The target is a Knr4/Smi1-like domain-containing protein from Burkholderiales.

Target sequence: MQLAVRDIADRLLEHRRAGWIGSRPLFKQYAQASGPELAEVESRLGISLPASLVSWLATVGFGDIDEDLSFRAEWFSVVEQGELKSAVLFAQDTLGNFYGYLPVNERIVFFSRSEPGYAFLAQNFREFLEELERRDWRVMNWVESIQLRPYRWAA

Starting binder sequence: MVIRRRYGDYTVEMYKNYYEGGYVFQLYRDGKYLTYIMFYLDEDADVDEVMLRAFKYMLEGVEFRERLRR

Backbone model:
């Protein structure tokens, strides 16, 4: 069921964030993610994206949640090296760390470039969005204290 | 206001986030947008030093992403 993801997306699109000199829309779209755009990404990756991620992108487009998290079509990629080989990266945060999912079970993974390491964040993309919204879309408040497993390059 | 510096084939652009404070840095190579970061800086920070540090930090991130892909 994609209604929960669409509801979360619609709330984000109406969300404004207060700052030093006023408020601003939280989401800034740079491109639509219609059928052709999504098909191009899936073709380049060689895989179908999960329905929840597709529903999200189709609603909000490719864009940025403030400076916190960026969903850019050209930055989607498949992990080919290390113990999480086959993971699909779909976003980057403001410190240059990455977010992906495992195709086998749709679990959401945080990749930290430091050390480097990783951690599981959620069972699927919908739950990732639910938790992110609960934290007022500030992904750094979530991952800054998370316990990481070392990323093993020899798989 | 956008401040720009070139490092070989790369370009770094920097601008202030007037809503939250801090500065956003964006890395490009041959017109392609590769990555971004945001740092909070002291008011007396040396712009040239900061831009170089941001470049190196972002380049390391690009290299990490490439290592994951290869």
């Amino acid at each position: 069921m994609q209604l929960a993801v669409r509801d979360i997306a619609d709330r984000l699109l109406e969300h404004r964030r207060a700052g030093w000199i006023g408020s601003r829309p939280l989401f800034k779209q740079y491109a639509q993610a219609s059928g052709p755009e999504l098909a191009e990404v899936e073709s380049r990756l060689g895989i179908s994206l999960p329905a929840s991620l597709v529903s999200w992108l189709a609603t909000v487009g490719f864009g940025d949640i403030d400076e916190d998290l960026s969903f850019r079509a050209e930055w989607f990629s498949v992990v080919e090296q290390g113990e999480l080989k086959s993971a699909v990266l779909f976003a980057q945060d403001t410190l240059g760390n990455f977010y992906g999912y495992l195709p086998v079970n749709e679990r959401i993974v945080f990749f930290s470039r430091s050390e480097p390491g990783y951690a599981f964040l959620a069972q699927n993309f919908r739950e990732f969005l639910e938790e992110l919204e609960r934290r007022d879309w500030r992904v750094m408040n979530w991952v800054e204290s998370i316990q990481l497993r070392p990323y093993r390059w020899a798989a | 206001m956008v401040i720009r510096r070139r490092y070989g084939d790369y370009t770094v652009e920097m601008y202030k986030n007037y809503y939250e404070g801090g500065y956003v840095f964006q890395l490009y190579r041959d017109g392609k947008y590769l990555t971004y970061i945001m740092f909070y800086l002291d008011e007396d920070a040396d712009v040239d030093e900061v831009m170089l540090r941001a470049f190196k930090y972002m380049l390391e991130g690009v290299e990490f992403r490439e290592r994951l892909r290869r």

The structures and binding effects described here came from computation, and none was measured.

Grafting Y33F onto the starting design, which served as the first reference, greatly loosened its predicted grip on the target. Y33, in the binder's fourth strand, had rested against the target's R72 and W75 and made a hydrogen bond to W75 through its backbone. Phenylalanine kept both side-chain contacts but lost that bond. Elsewhere, binder Y19 left target I21, and binder Y36 no longer lay against target Q92. Since the lost bond did not involve the tyrosine hydroxyl, removing that group may have acted indirectly, by changing how the strand was seated.

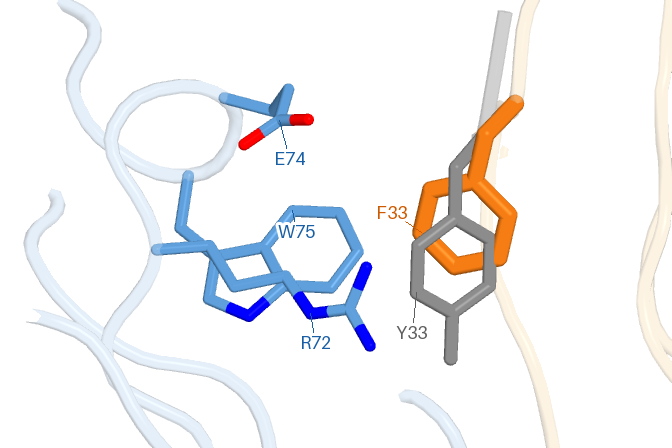
Y33F beside the target's R72, E74 and W75, with the old side chain in gray, the new one in orange and target residues in blue. Throughout, dashed lines are the polar contacts of just the one model drawn; the text follows the consensus of the predictions, so the two can differ.

The predicted binding outcome for R67E, with the reference as the point of comparison, was a loss. Binder R67, near the end of the helix, had lain against the target's W153. Glutamate still reached that ring, and binder Y36 gained a contact with target D93, so no missing contact accounted for the result. The charge reversal was a plausible cause, because the electron-rich face of a tryptophan suits a cation better than a carboxylate.

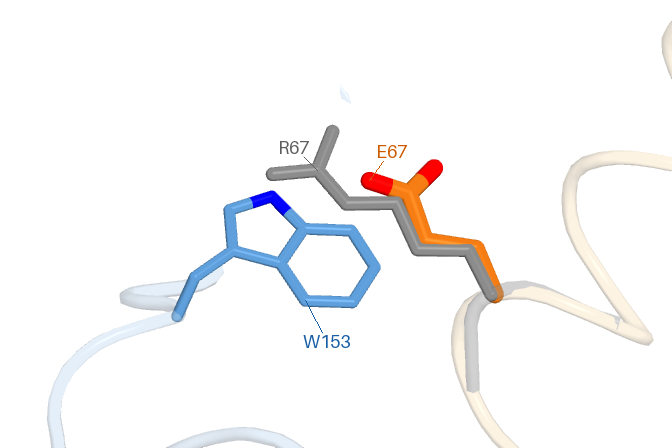
R67E next to the target's W153.

The binder bearing R67K was predicted to stick to the target about as well as the reference. Lysine met the target's W153 as arginine had, and the other contacts held. This suggested that a long, positively charged side chain was enough here, with no particular need for arginine's guanidinium group. With nothing gained, the reference kept R67.

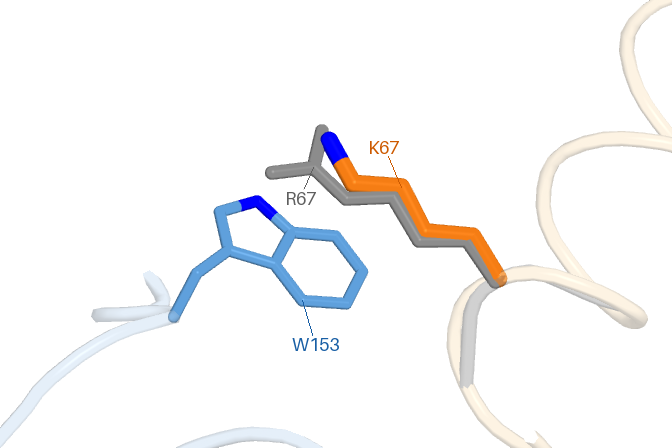
R67K next to the target's W153.

The model suggested that E60D left affinity for the target about where it was. E60, on the binder's helix, had formed a salt bridge with the target's R113, and aspartate preserved it despite being one carbon shorter. The pairing apparently tolerated some change in reach, perhaps because arginine is long and flexible. The edit was not carried forward.

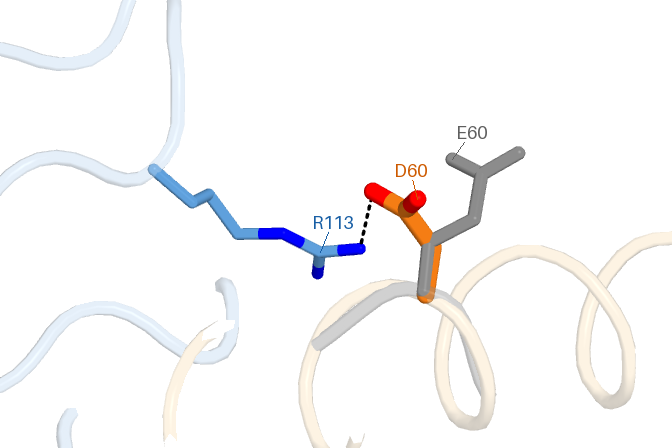
E60D with the target's R113.

For the F64Y variant, the expected binding was on par with that of the reference. F64, on the binder's helix, had nestled among the target's F98, S112, R113, P116 and W153. Tyrosine retained all of these neighbors and added a hydrogen bond to the backbone of S112. Binder Y36 also reached target D93, while binder Y57 lost a hydrogen bond to target R113. The site seemed to have room for a hydroxyl, but the extra bond brought no net benefit, and F64 stayed.

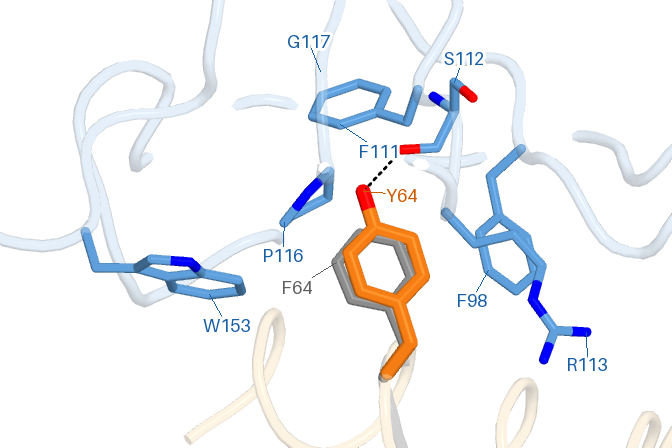
F64Y among the target's F98, F111, S112, R113, P116, G117 and W153.

Introducing M38L into the reference improved its predicted grip on the target. M38, in the binder's fourth strand, had touched the target's E67 and used its backbone to hydrogen bond with both the backbone and the side chain of target T94. Leucine did the same. Binder Y36 gained target D93 and binder Y57 lost a hydrogen bond to target R113, but both shifts had also accompanied F64Y without benefit. The contacts therefore did not explain the improvement, although the less flexible leucine may have cost less to hold in place. This variant became the reference.

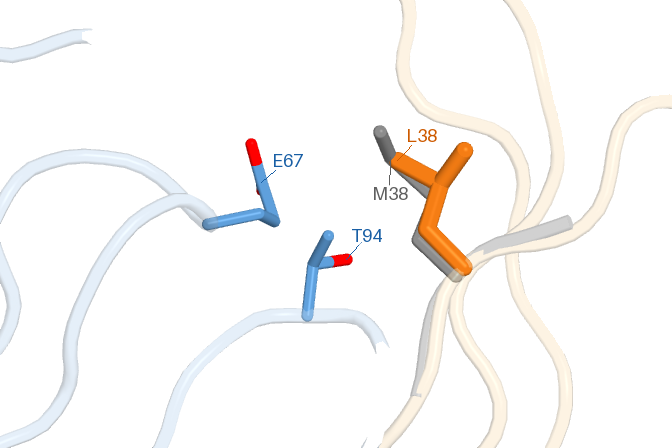
M38L beside the target's E67 and T94.

For L34F, the computed binding outcome against the new reference was a large loss. L34, also in the binder's fourth strand, had only grazed the target's W75 and Q92, and phenylalanine came no closer to engaging them. Binder Y57 recovered its hydrogen bond to target R113, but binder Y36 stopped leaning on target Q92 and lost its bond to that residue's backbone. The bulkier ring may have disturbed the strand that presented Y36, which would explain why a position with so little direct contact mattered. The edit was dropped.

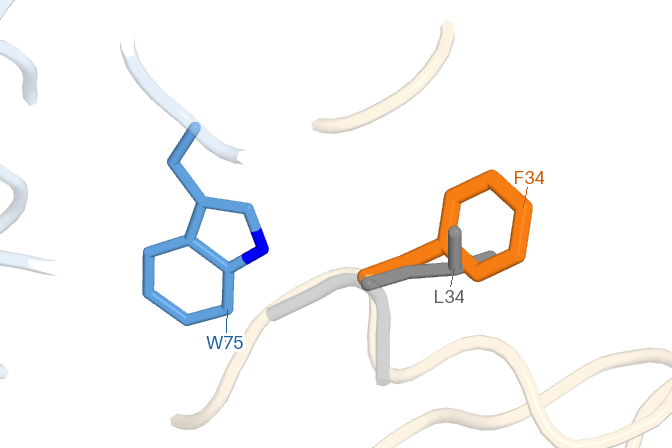
L34F near the target's W75.

The binder bearing L68R was predicted to stick to the target far worse than the reference. L68, near the end of the binder's helix, had filled a hydrophobic pocket lined by the target's V79, F111, Y151 and W153, while its backbone hydrogen bonded to the backbones of target E80 and Q81. The variant could not be placed reliably on the target, so its contacts were unknown. Most likely the pocket could not accommodate a longer, charged side chain, which would have had to shed water with little compensation.

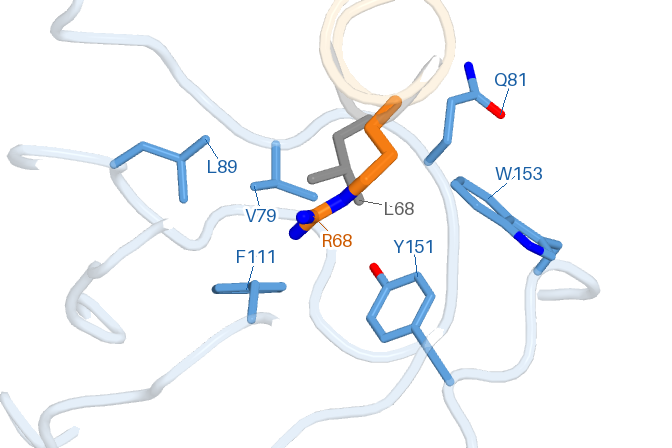
L68R, with the variant laid onto the earlier design's pose, among the target's V79, Q81, L89, F111, Y151 and W153.

According to the model, Y36R left affinity for the target lower than before. Y36, in the binder's fourth strand, had touched the target's E67, S70, W75, Q92, D93 and T94 and hydrogen bonded to E67 and Q92. Arginine exchanged all of this for a salt bridge with target D64. Binder L34 and Y57 gained hydrogen bonds to target W75 and R113, respectively, but binder V24 lost target E67, and on the helix F64 and R65 lost target S112 and W75. A charge pair was apparently a poor substitute for a ring that both filled the site and bonded to its edge. Y36 was retained.

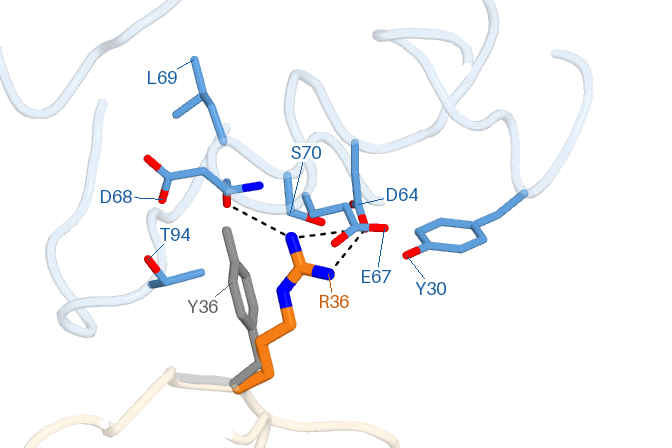
Y36R among the target's Y30, D64, E67, D68, L69, S70 and T94.

For the R67V variant, the expected binding was much weaker than that of the reference. Valine still touched the target's W153, as arginine had. Binder E20 gained a salt bridge with target R17 and binder Y57 a hydrogen bond to target R113. However, binder Y36 lost its bond to the backbone of target Q92, and binder L38 and F64 lost target E67 and S112, respectively. Valine lacks the positive charge shared by arginine and lysine, and its branching near the backbone is unfavorable in a helix. Either could have contributed, and the edit was set aside.

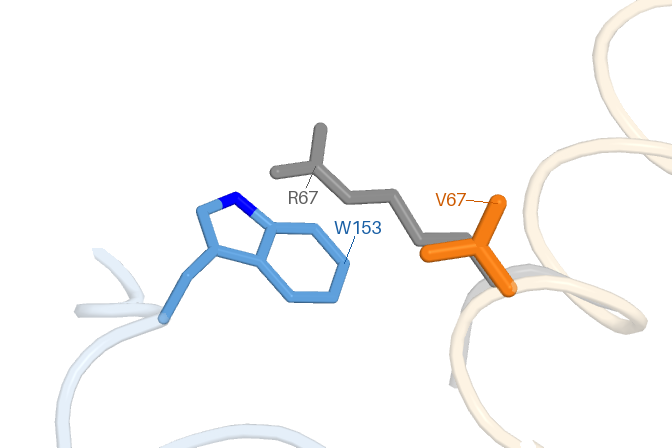
R67V next to the target's W153.

Grafting R67Y onto the reference sharply loosened its predicted grip on the target. Tyrosine also kept the contact with the target's W153. Binder E20 again paired with target R17, while binder Y36 stopped resting on target Q92. These modest shifts did not explain so large a drop. Every residue tried at binder position 67 had reached W153, yet only lysine had matched arginine, which pointed to a preference for a long, flexible cation. R67 remained in place.

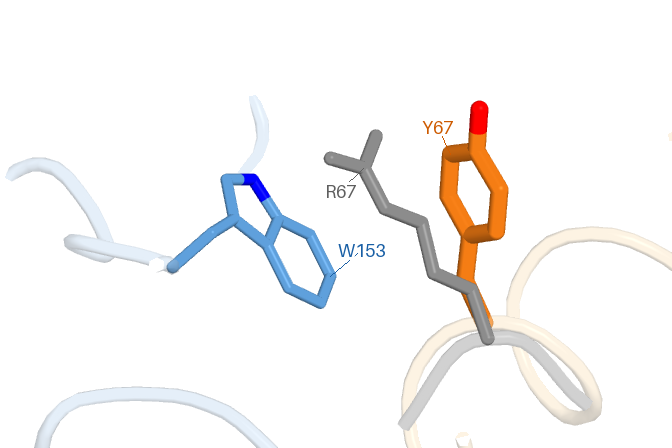
R67Y next to the target's W153.

The predicted binding outcome for Y33D, set against the reference, was a large loss. Aspartate kept the backbone hydrogen bond to the target's W75 and formed a salt bridge with target R72, but it gave up the ring's contacts with both and brought a negative charge close to target E74. Binder L34 gained a hydrogen bond to target W75, and binder Y36 gained bonds to target D64 and S70. Meanwhile, binder N17 and V24 lost target E67, and binder E20 lost target R138. Taken with Y33F, this suggested that the site favored the whole tyrosine side chain, since neither a bare ring nor a small polar group could replace it. The reference was unchanged.

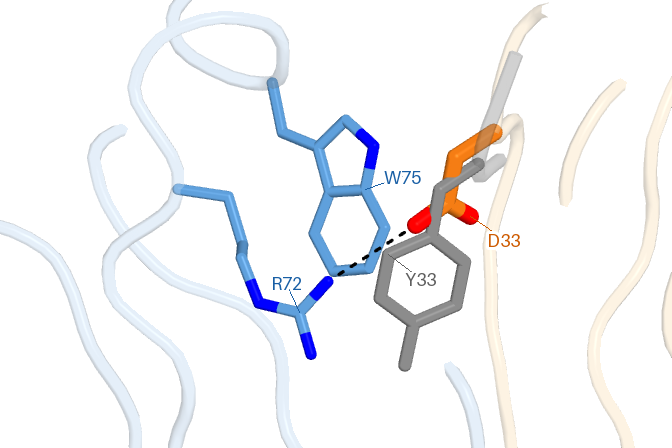
Y33D beside the target's R72 and W75.

The binder bearing G61V was predicted to stick to the target better than the reference. G61, on the binder's helix, had only skimmed the target's F98 and R113, whereas valine sat against both and against target G96. Binder E20 gained target R17, binder L38 settled against target T94, and the side chain of binder Y57 bonded to target R113. In exchange, binder I37 left target L95, and the backbones of L38 and Y57 lost bonds to the side chains of T94 and R113. The gain probably came from filling the gap left by glycine with a compact hydrophobic group. This variant, carrying both M38L and G61V, became the reference.

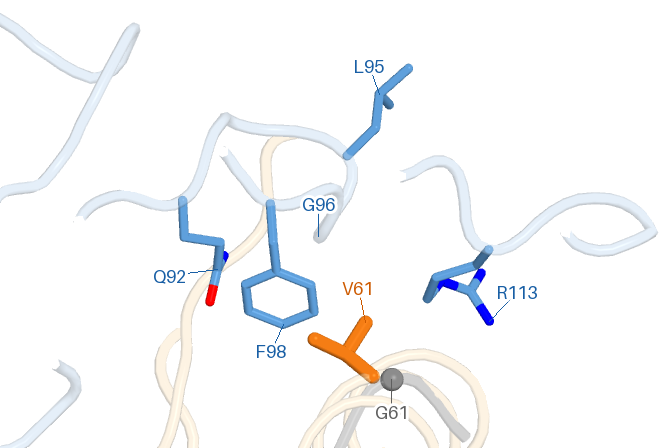
G61V among the target's Q92, L95, G96, F98 and R113.

The model suggested that E20I left affinity for the target essentially unchanged. E20, in a binder loop, had formed salt bridges with the target's R17, R24 and R138 while sitting near the like-charged target D66. Isoleucine gave up these pairings and touched target E67 instead, and binder Y36 lost contact with target E67 and D93. The salt bridges may have been worth little once competition from water and repulsion from D66 were paid for, or the new contact may have compensated. The reference kept E20.

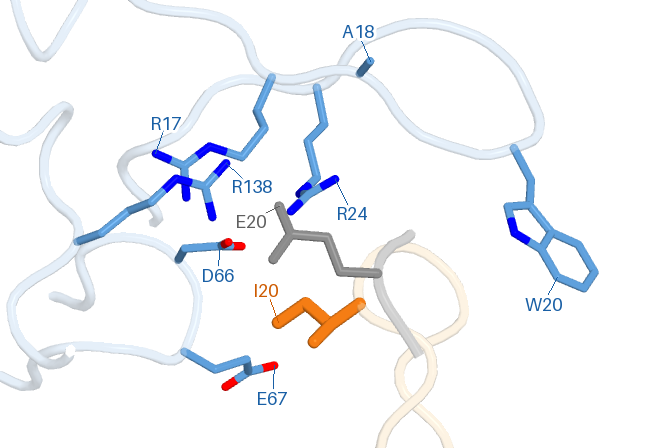
E20I among the target's R17, A18, W20, R24, D66, E67 and R138.

For the F64K variant, the expected binding was far weaker than that of the reference. The model found no trustworthy arrangement of the complex, so lysine's contacts could not be read. The edit removed the ring that had fitted among the target's F98, S112, R113, P116 and W153 and introduced a positive charge where it would face R113. Since tyrosine had been tolerated, the likely requirement was an uncharged aromatic side chain. The edit was discarded.

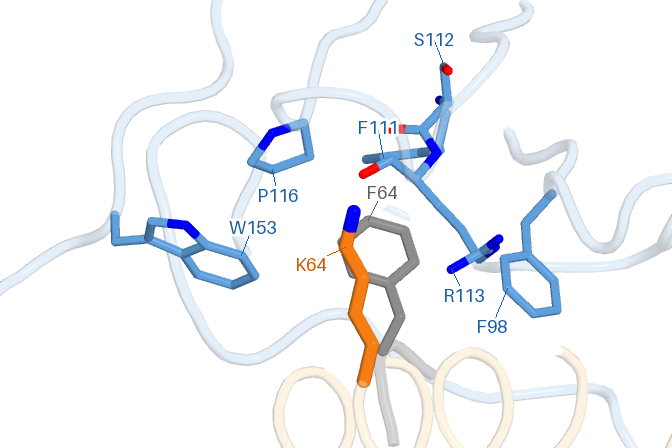
F64K, with the variant laid onto the earlier design's pose, among the target's F98, F111, S112, R113, P116 and W153.

Placing Y57L in the reference left its predicted grip on the target about the same. Y57, on the binder's helix, had lain against the target's L95 and R113 and hydrogen bonded to the backbone of L95 and to R113. Leucine made no consistent contact with the target. The contacts did not explain this tolerance, though Y57's bond to R113 had come and gone across variants, hinting that it contributed little. The edit was not adopted.

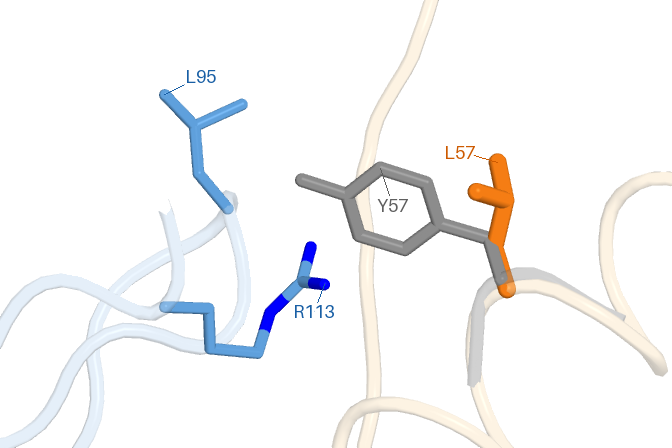
Y57L near the target's L95 and R113.

The best design overall was the one carrying M38L and G61V. It was predicted to bind better than the starting design, and its interface was modelled with confidence.

Final binder sequence: MVIRRRYGDYTVEMYKNYYEGGYVFQLYRDGKYLTYILFYLDEDADVDEVMLRAFKYMLEVVEFRERLRR

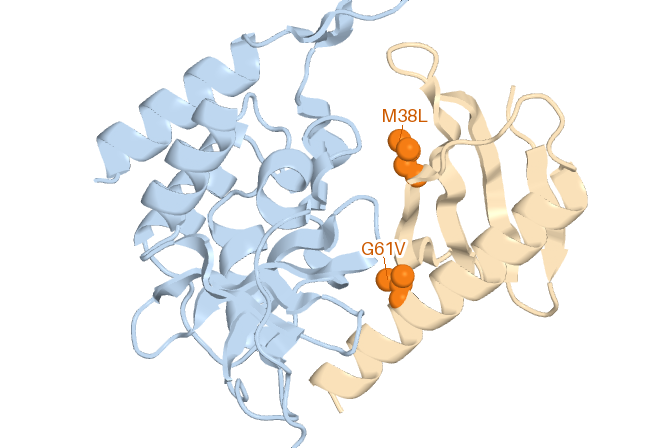
The whole final complex, with the target in pale blue, the binder in pale orange and the side chains that differ from the start as orange spheres.

The predictions favored a binder that engaged this target with both a helix and a strand. On the helix, they favored leucine at 68 in the pocket formed by target V79, F111, Y151 and W153, phenylalanine or tyrosine at 64 against target F98 and P116, and valine over glycine at 61 beside target G96 and F98. At 67 they favored arginine or lysine against target W153. On the strand, they favored tyrosine at 33 against target R72 and W75, tyrosine at 36 between target E67 and Q92, and leucine at both 34 and 38, the latter with its backbone paired to target T94. Binder positions 20, 57 and 60 each tolerated the one substitution tried. The changes to avoid, by these predictions, were a positive charge at 64 or 68, an acidic or neutral residue at 67, extra bulk at 34, and the replacement of either of those strand tyrosines, even when it brought a new salt bridge.